The target is a TadE-like protein from Posidoniimonas corsicana.

Target sequence: MLLVVFALLDLGVAAVRDNTLSKAGRQVAREAVMSSRFAPAGVPSWGPATYSGVLDDGQIAPLVAGTPLPLLSADEVAVTVEWIDGDNAPGDRVRVTLAYDHAPLLGSLLPWGQTALRSETTMCITH

Starting minibinder sequence: SEEEEALAELLEAADAAPDPERRERNREFVSRIAIVMSVIRRLLGPSAGPIYRGIADFFKVLLSQ

The two are predicted to dock like this:
Amino acid sequence: MLLVVFALLDLGVAAVRDNTLSKAGRQVAREAVMSSRFAPAGVPSWGPATYSGVLDDGQIAPLVAGTPLPLLSADEVAVTVEWIDGDNAPGDRVRVTLAYDHAPLLGSLLPWGQTALRSETTMCITH
Amino acid sequence: SEEEEALAELLEAADAAPDPERRERNREFVSRIAIVMSVIRRLLGPSAGPIYRGIADFFKVLLSQ
């Protein structure tokens, strides 16, 4: 019985972390699509080179500062931002991928082990 | 059965997600919940209906976000 309770708790934590990754990924994508080479004054241009880092990086952390991150450590969330059309102009697509390895609360006692959580958001740079 | 009904509701909630990748991951969560419910059935038998309902209601909220 006790193992069943911890398995349910582990799945609940994983689901919350997955929801949080999706929210954070959408926020990063929204900010990235506003940073085209035609971005308004005061908004830094971003892209088209692929960015790789963590959510706690100085370039990323301010973009998600208003987004709550329950049960996540920002320095453990891998972030990849891709300009998949090769340019950062309006009409081009930005793909943001967040990844987090959810370790089971009881280590290897659960039959599924570590859960690789991943959120992928694709947005178009303006119209 | 109550277990089957609970899992069907969870799968429906999982399939409602708009993102295909999110739907696939939610189906994986439901699969793992089904494993846990199977263990509960073996331990507690048919009197576990309220437990399956509680699990379904809790995870439906999480999978719908």

All structures here are computed, and whether a mutation strengthens, weakens or maintains binding is likewise a prediction rather than a measurement.

The first candidate combines L43I and F59M. Binder Leu43, in helix 2, grazes target Met1 and Val4, while Phe59, in helix 3, rests against target Leu8, Leu11 and Gly12. The pair ranks far worse, and no reliable binding pose emerges. A flexible methionine may fill that nonpolar patch less well than a flat ring, but neither mutation is tested alone.

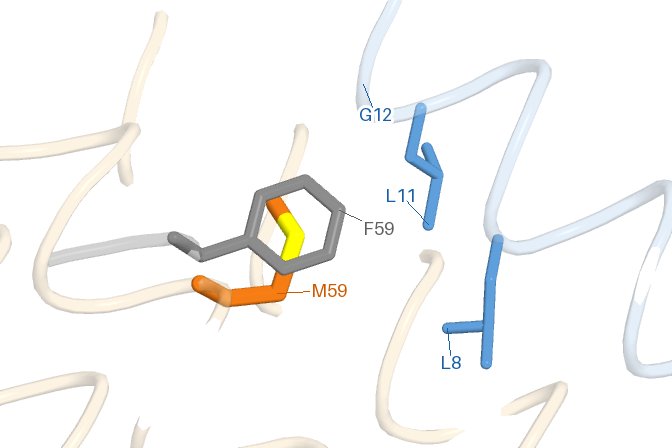
F59M beside target Leu8, Leu11 and Gly12, with the old side chain in gray, the new one in orange and target residues in blue. Throughout, dashed lines are the polar contacts of just the one model drawn; the text follows the consensus of the predictions, so the two can differ.

E2P and I35L change binder positions in helices 1 and 2, neither in steady contact with the target. Predicted binding is stronger, and this becomes the parent sequence. Leu35 reaches target Pro111, while Pro2 stays clear of the interface. The added nonpolar contact could help, as could proline's suitability for the start of a helix, and their shares cannot be separated.

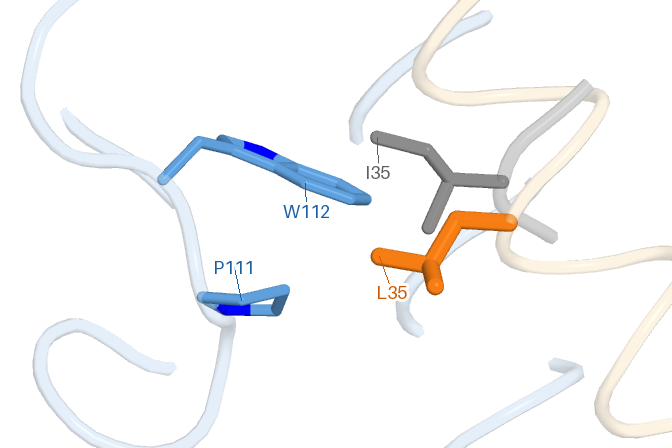
I35L with target Pro111 and Trp112.

N26R lengthens a helix 2 side chain that only brushes target Asp18. The mutation is predicted to stabilize the complex and is carried forward. Binder Arg26 donates a hydrogen bond to target Asn19, so the benefit probably comes from its longer reach into this polar patch.

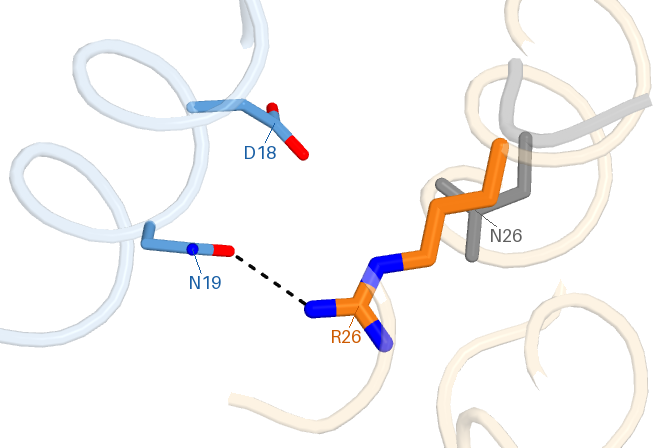
N26R with target Asp18 and Asn19.

The next candidate carries R25N, R32L and L62F. Binder Arg25 forms a salt bridge with target Asp18, lies against Leu117 and hydrogen-bonds to the backbone of Arg118. Binder Arg32 runs along target Leu11 and Trp112 and hydrogen-bonds to Thr115. Binder Leu62 sits against target Gly12 and Ala15, with a backbone hydrogen bond to Asn19. The combination is far inferior by the score, and the model cannot place it with confidence. Losing the arginines' polar bonds and adding bulk at position 62 are both plausible causes.

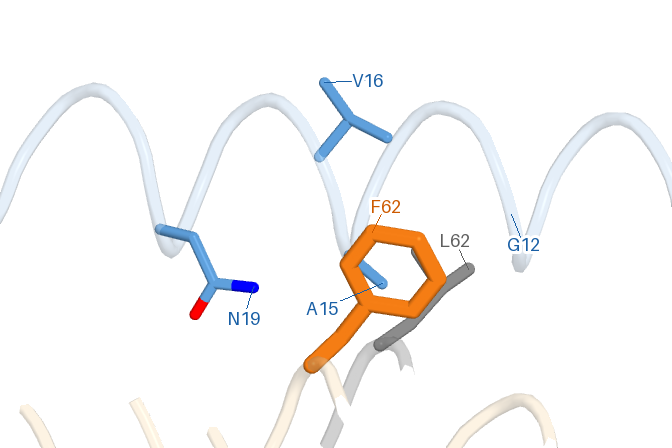
L62F with target Gly12, Ala15, Val16 and Asn19.

L62W alone puts a larger ring in place of the leucine that meets target Gly12, Ala15 and Asn19. The predicted effect is strongly negative. Trp62 retains only the Ala15 contact, and binder Arg22 loses its bonds to target Asp18 and Asn19. Tryptophan seems too bulky for this close approach to the target helix, and may displace the neighboring polar contacts.

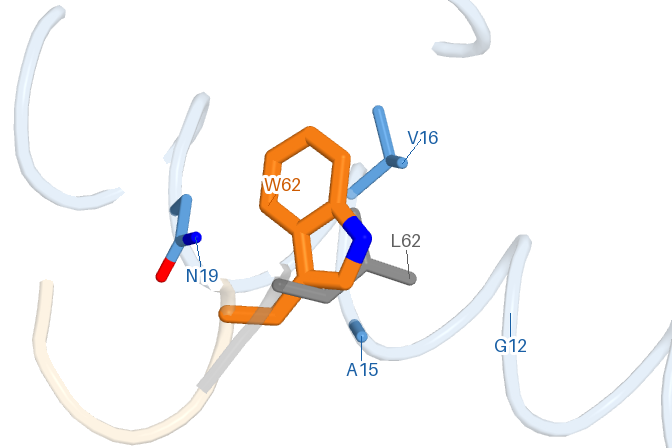
L62W with target Gly12, Ala15, Val16 and Asn19.

R32V and I33V shorten adjacent helix 2 residues: the arginine spanning target Leu11, Trp112 and Thr115, and an isoleucine in light contact with Leu11. This candidate ranks much worse and has no dependable pose. Valine lacks arginine's reach and hydrogen bonding, and consecutive valines may also weaken the helix.

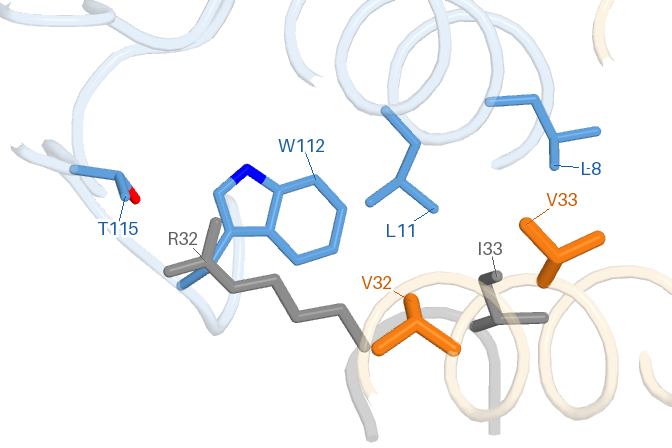
R32V and I33V with target Leu8, Leu11, Trp112 and Thr115.

R22E reverses the charge of a binder residue that forms a salt bridge with target Asp18 and a hydrogen bond with Asn19, while lying near the target's own Arg26. Predicted binding is far weaker, and the placement of the binder becomes uncertain. Repulsion from Asp18 and the loss of these bonds probably outweigh any attraction to target Arg26.

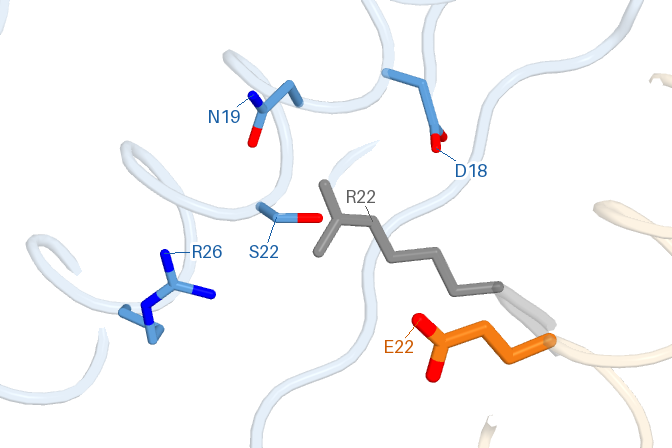
R22E with target Asp18, Asn19, Ser22 and Arg26.

R32Q substitutes a shorter, neutral side chain for the arginine that contacts target Leu11, Trp112 and Thr115. It is predicted to destabilize the complex greatly. Gln32 still lies against Leu11 and Trp112 but lacks the Thr115 hydrogen bond. Covering the nonpolar surface thus appears insufficient without arginine's long reach or charged tip.

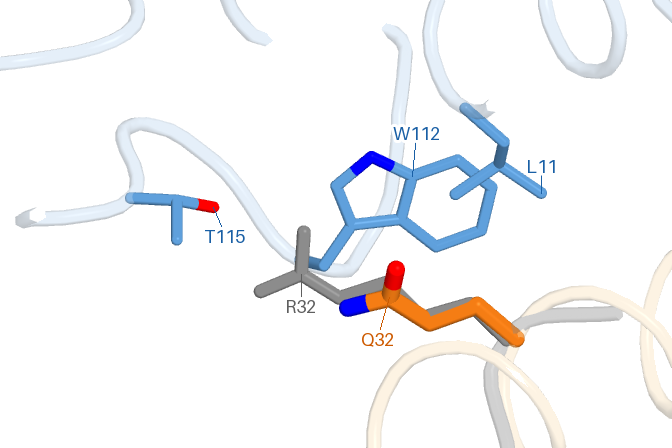
R32Q with target Leu11, Trp112 and Thr115.

E21Y, L43E and I55R are tried together. Binder Glu21 forms a salt bridge with target Arg118 near Glu120, Leu43 now rests on target Met1, and Ile55 meets target Leu8. The result is far inferior by the score. Tyr21 keeps contact with Arg118 but trades the salt bridge for a hydrogen bond, Glu43 hardly reaches Met1, and Arg55 lies against Leu8. The lost charge pair and the new charges beside nonpolar residues could each contribute.

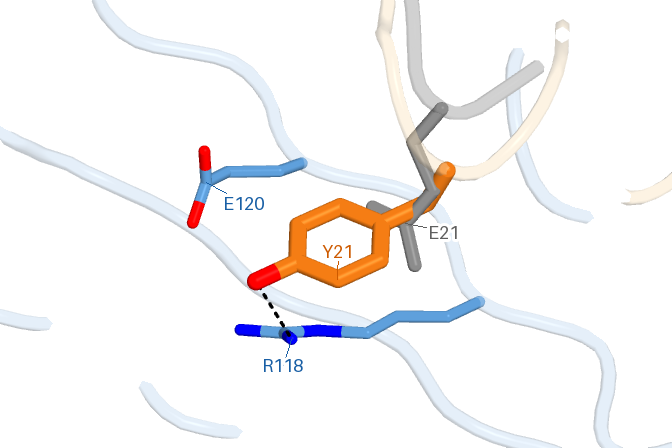
E21Y with target Arg118 and Glu120.

Another candidate joins R25K, R32Q and Q65R. Binder Arg25 links target Asp18 to the strand at Leu117 and Arg118, Arg32 bonds to target Thr115, and the terminal Gln65 bonds to target Asn19. The predicted effect is heavily negative, with no trustworthy pose. R32Q is already very costly alone, so this says little about lysine at position 25 or arginine at 65.

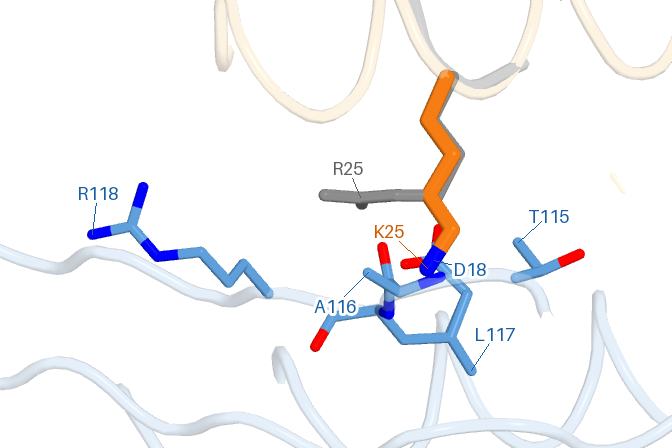
R25K, with the variant laid onto the parent's pose, beside target Asp18, Thr115, Ala116, Leu117 and Arg118.

L62E introduces an acid where the binder's leucine meets target Gly12 and Ala15. It ranks worse, though by less than the tryptophan. Glu62 shifts to target Val16, keeps the backbone bond to Asn19 and adds a side-chain bond there. However, the Gly12 and Ala15 contacts disappear, as do the bond from binder Gln65 to Asn19 and the contact of Phe59 with target Leu8. The new polar bond apparently cannot make up for leucine's nonpolar fit.

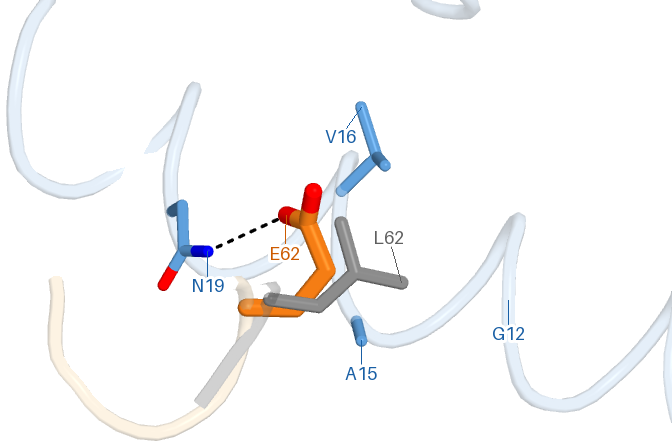
L62E with target Gly12, Ala15, Val16 and Asn19.

L35Q, G54S and L63F alter the binder leucine touching target Pro111 and two helix 3 positions with no steady target contact. The candidate is superior by the score, and all three mutations enter the parent sequence. Gln35 only skims Pro111 and Trp112, while Ser54 and Phe63 make no lasting contact. Binder Arg25 settles against target Asp18, and Phe59 leaves target Leu8. These contacts do not clearly explain the gain, which might arise within the binder, since serine suits a helix better than glycine. Close contact with Pro111 does seem dispensable.

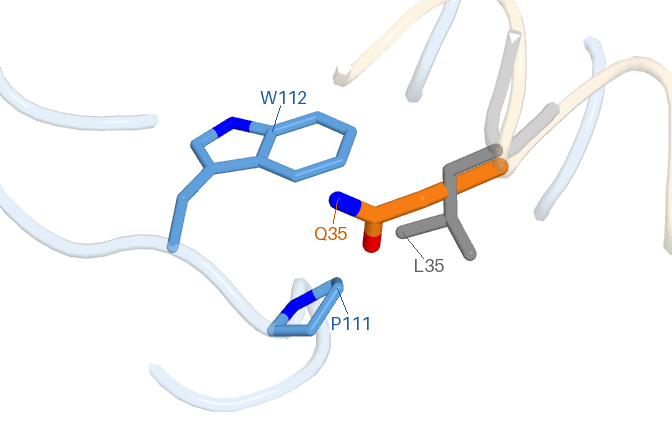
L35Q with target Pro111 and Trp112.

I33H places a polar ring at the binder position that grazes target Leu11. Predicted binding is much weaker. His33 touches Leu11 just as lightly, while binder Val36 gains target Trp112 and Leu44 loses target Met1. Such modest shifts hardly account for the drop, so Ile33 may matter mainly in supporting the binder's fold.

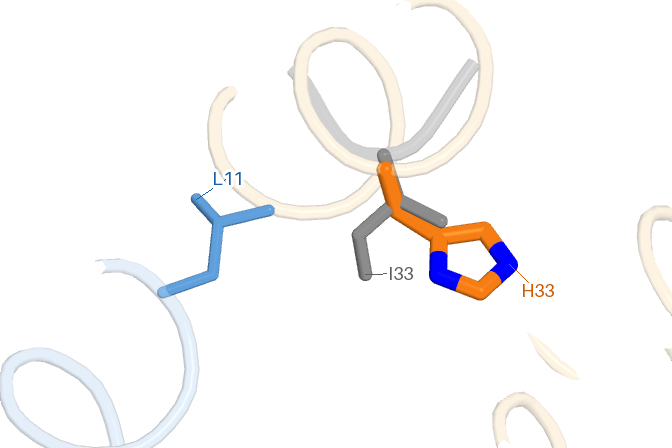
I33H with target Leu11.

A13V changes a helix 1 residue with no steady target contact, and R26H replaces the binder arginine bonded to target Asn19. Together they are predicted to destabilize the complex. Val13 remains off the interface, and His26 only brushes target Asp18, much as the original asparagine did. Loss of the Asn19 bond is a likely cause, although a cost from valine cannot be excluded.

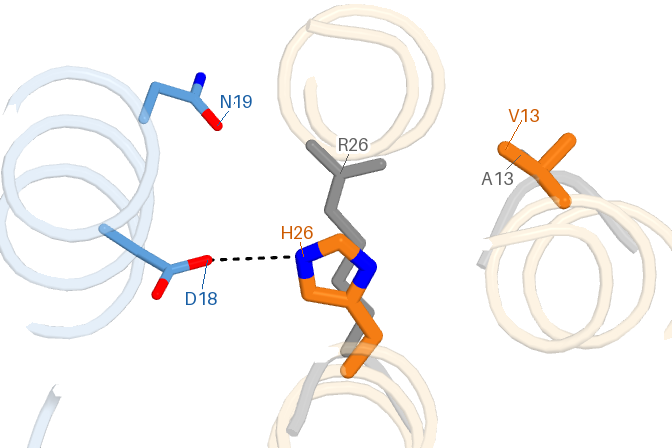
R26H and A13V with target Asp18 and Asn19.

R22L is paired with I33V. Binder Arg22 bonds to target Asp18 and Asn19 and now also lies against Ser22, while Ile33 is at the edge of target Leu11. The pair ranks far worse. Leu22 keeps only a faint contact with Asp18, and Val33 still skims Leu11. As with glutamate at position 22, the missing arginine bonds offer an explanation, though I33V may add to the damage.

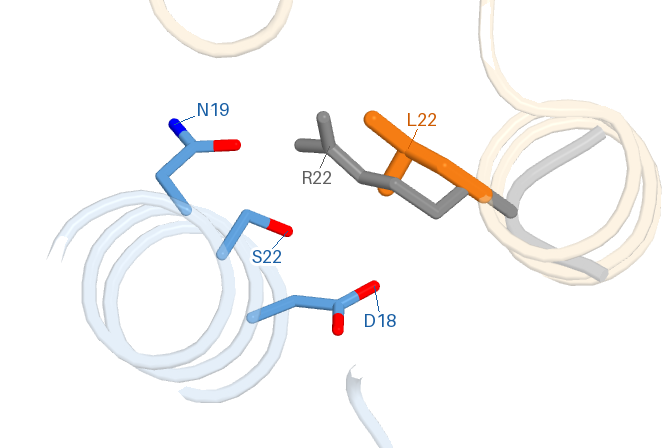
R22L with target Asp18, Asn19 and Ser22.

I55A trims the helix 3 side chain that rests on target Leu8. The predicted effect is negative. Ala55 has no steady target contact, and although binder Met37 now meets Leu8, it apparently does not replace the nonpolar coverage that isoleucine supplies.

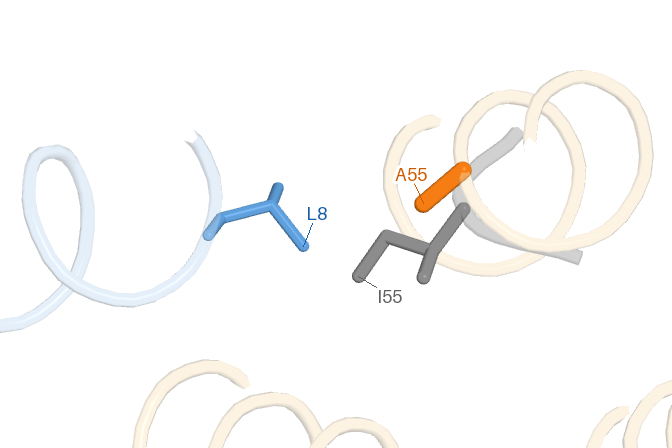
I55A with target Leu8.

The best design overall is the parent sequence established by L35Q, G54S and L63F. Relative to the start it carries E2P, N26R, I35Q, G54S and L63F, ranks far better and has a confidently predicted interface.

Final sequence: SPEEEALAELLEAADAAPDPERRERRREFVSRIAQVMSVIRRLLGPSAGPIYRSIADFFKVLFSQ

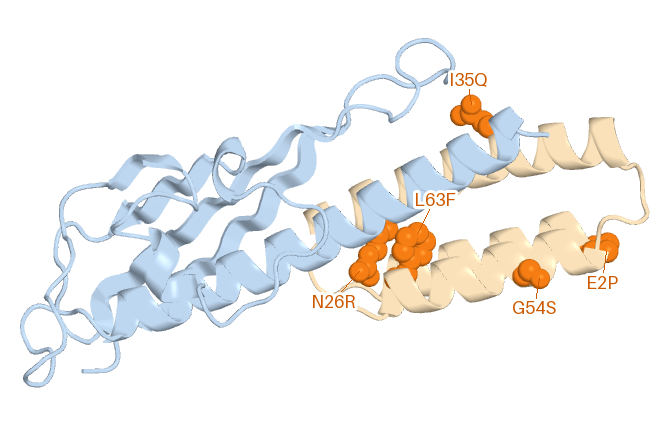
The whole final complex, with the target in pale blue, the binder in pale orange and side chains that differ from the start as orange spheres.

The predictions favor a binder that covers the nonpolar stretch of the target helix and meets the polar patch beyond it with arginines. On the polar side, binder Arg22 engages target Asp18 and Asn19, Arg26 reaches Asn19, and Arg32 crosses Leu11 and Trp112 to bond with Thr115. Each is supported by a single mutation. Binder Arg25, linking target Asp18 to the Arg118 backbone, and Glu21, paired with Arg118, also look worth keeping, though they are changed only in combinations.

On the nonpolar side, the predictions favor medium-sized aliphatic residues: binder Ile55 against target Leu8, Leu62 against target Ala15 and Val16, and Ile33 at the margin. Binder Phe29 covers target Ala14 and Ala15, Phe59 covers Leu11 and Gly12, and Val36, Val39, Ile40 and Leu44 line Leu8, Val4 and Met1, though none of these is tested alone. Binder position 35 can be polar. The changes to avoid are an acid facing target Asp18, shorter replacements for the interface arginines, a bulky ring or an acid at binder position 62, histidine at 33 and a very small side chain at 55.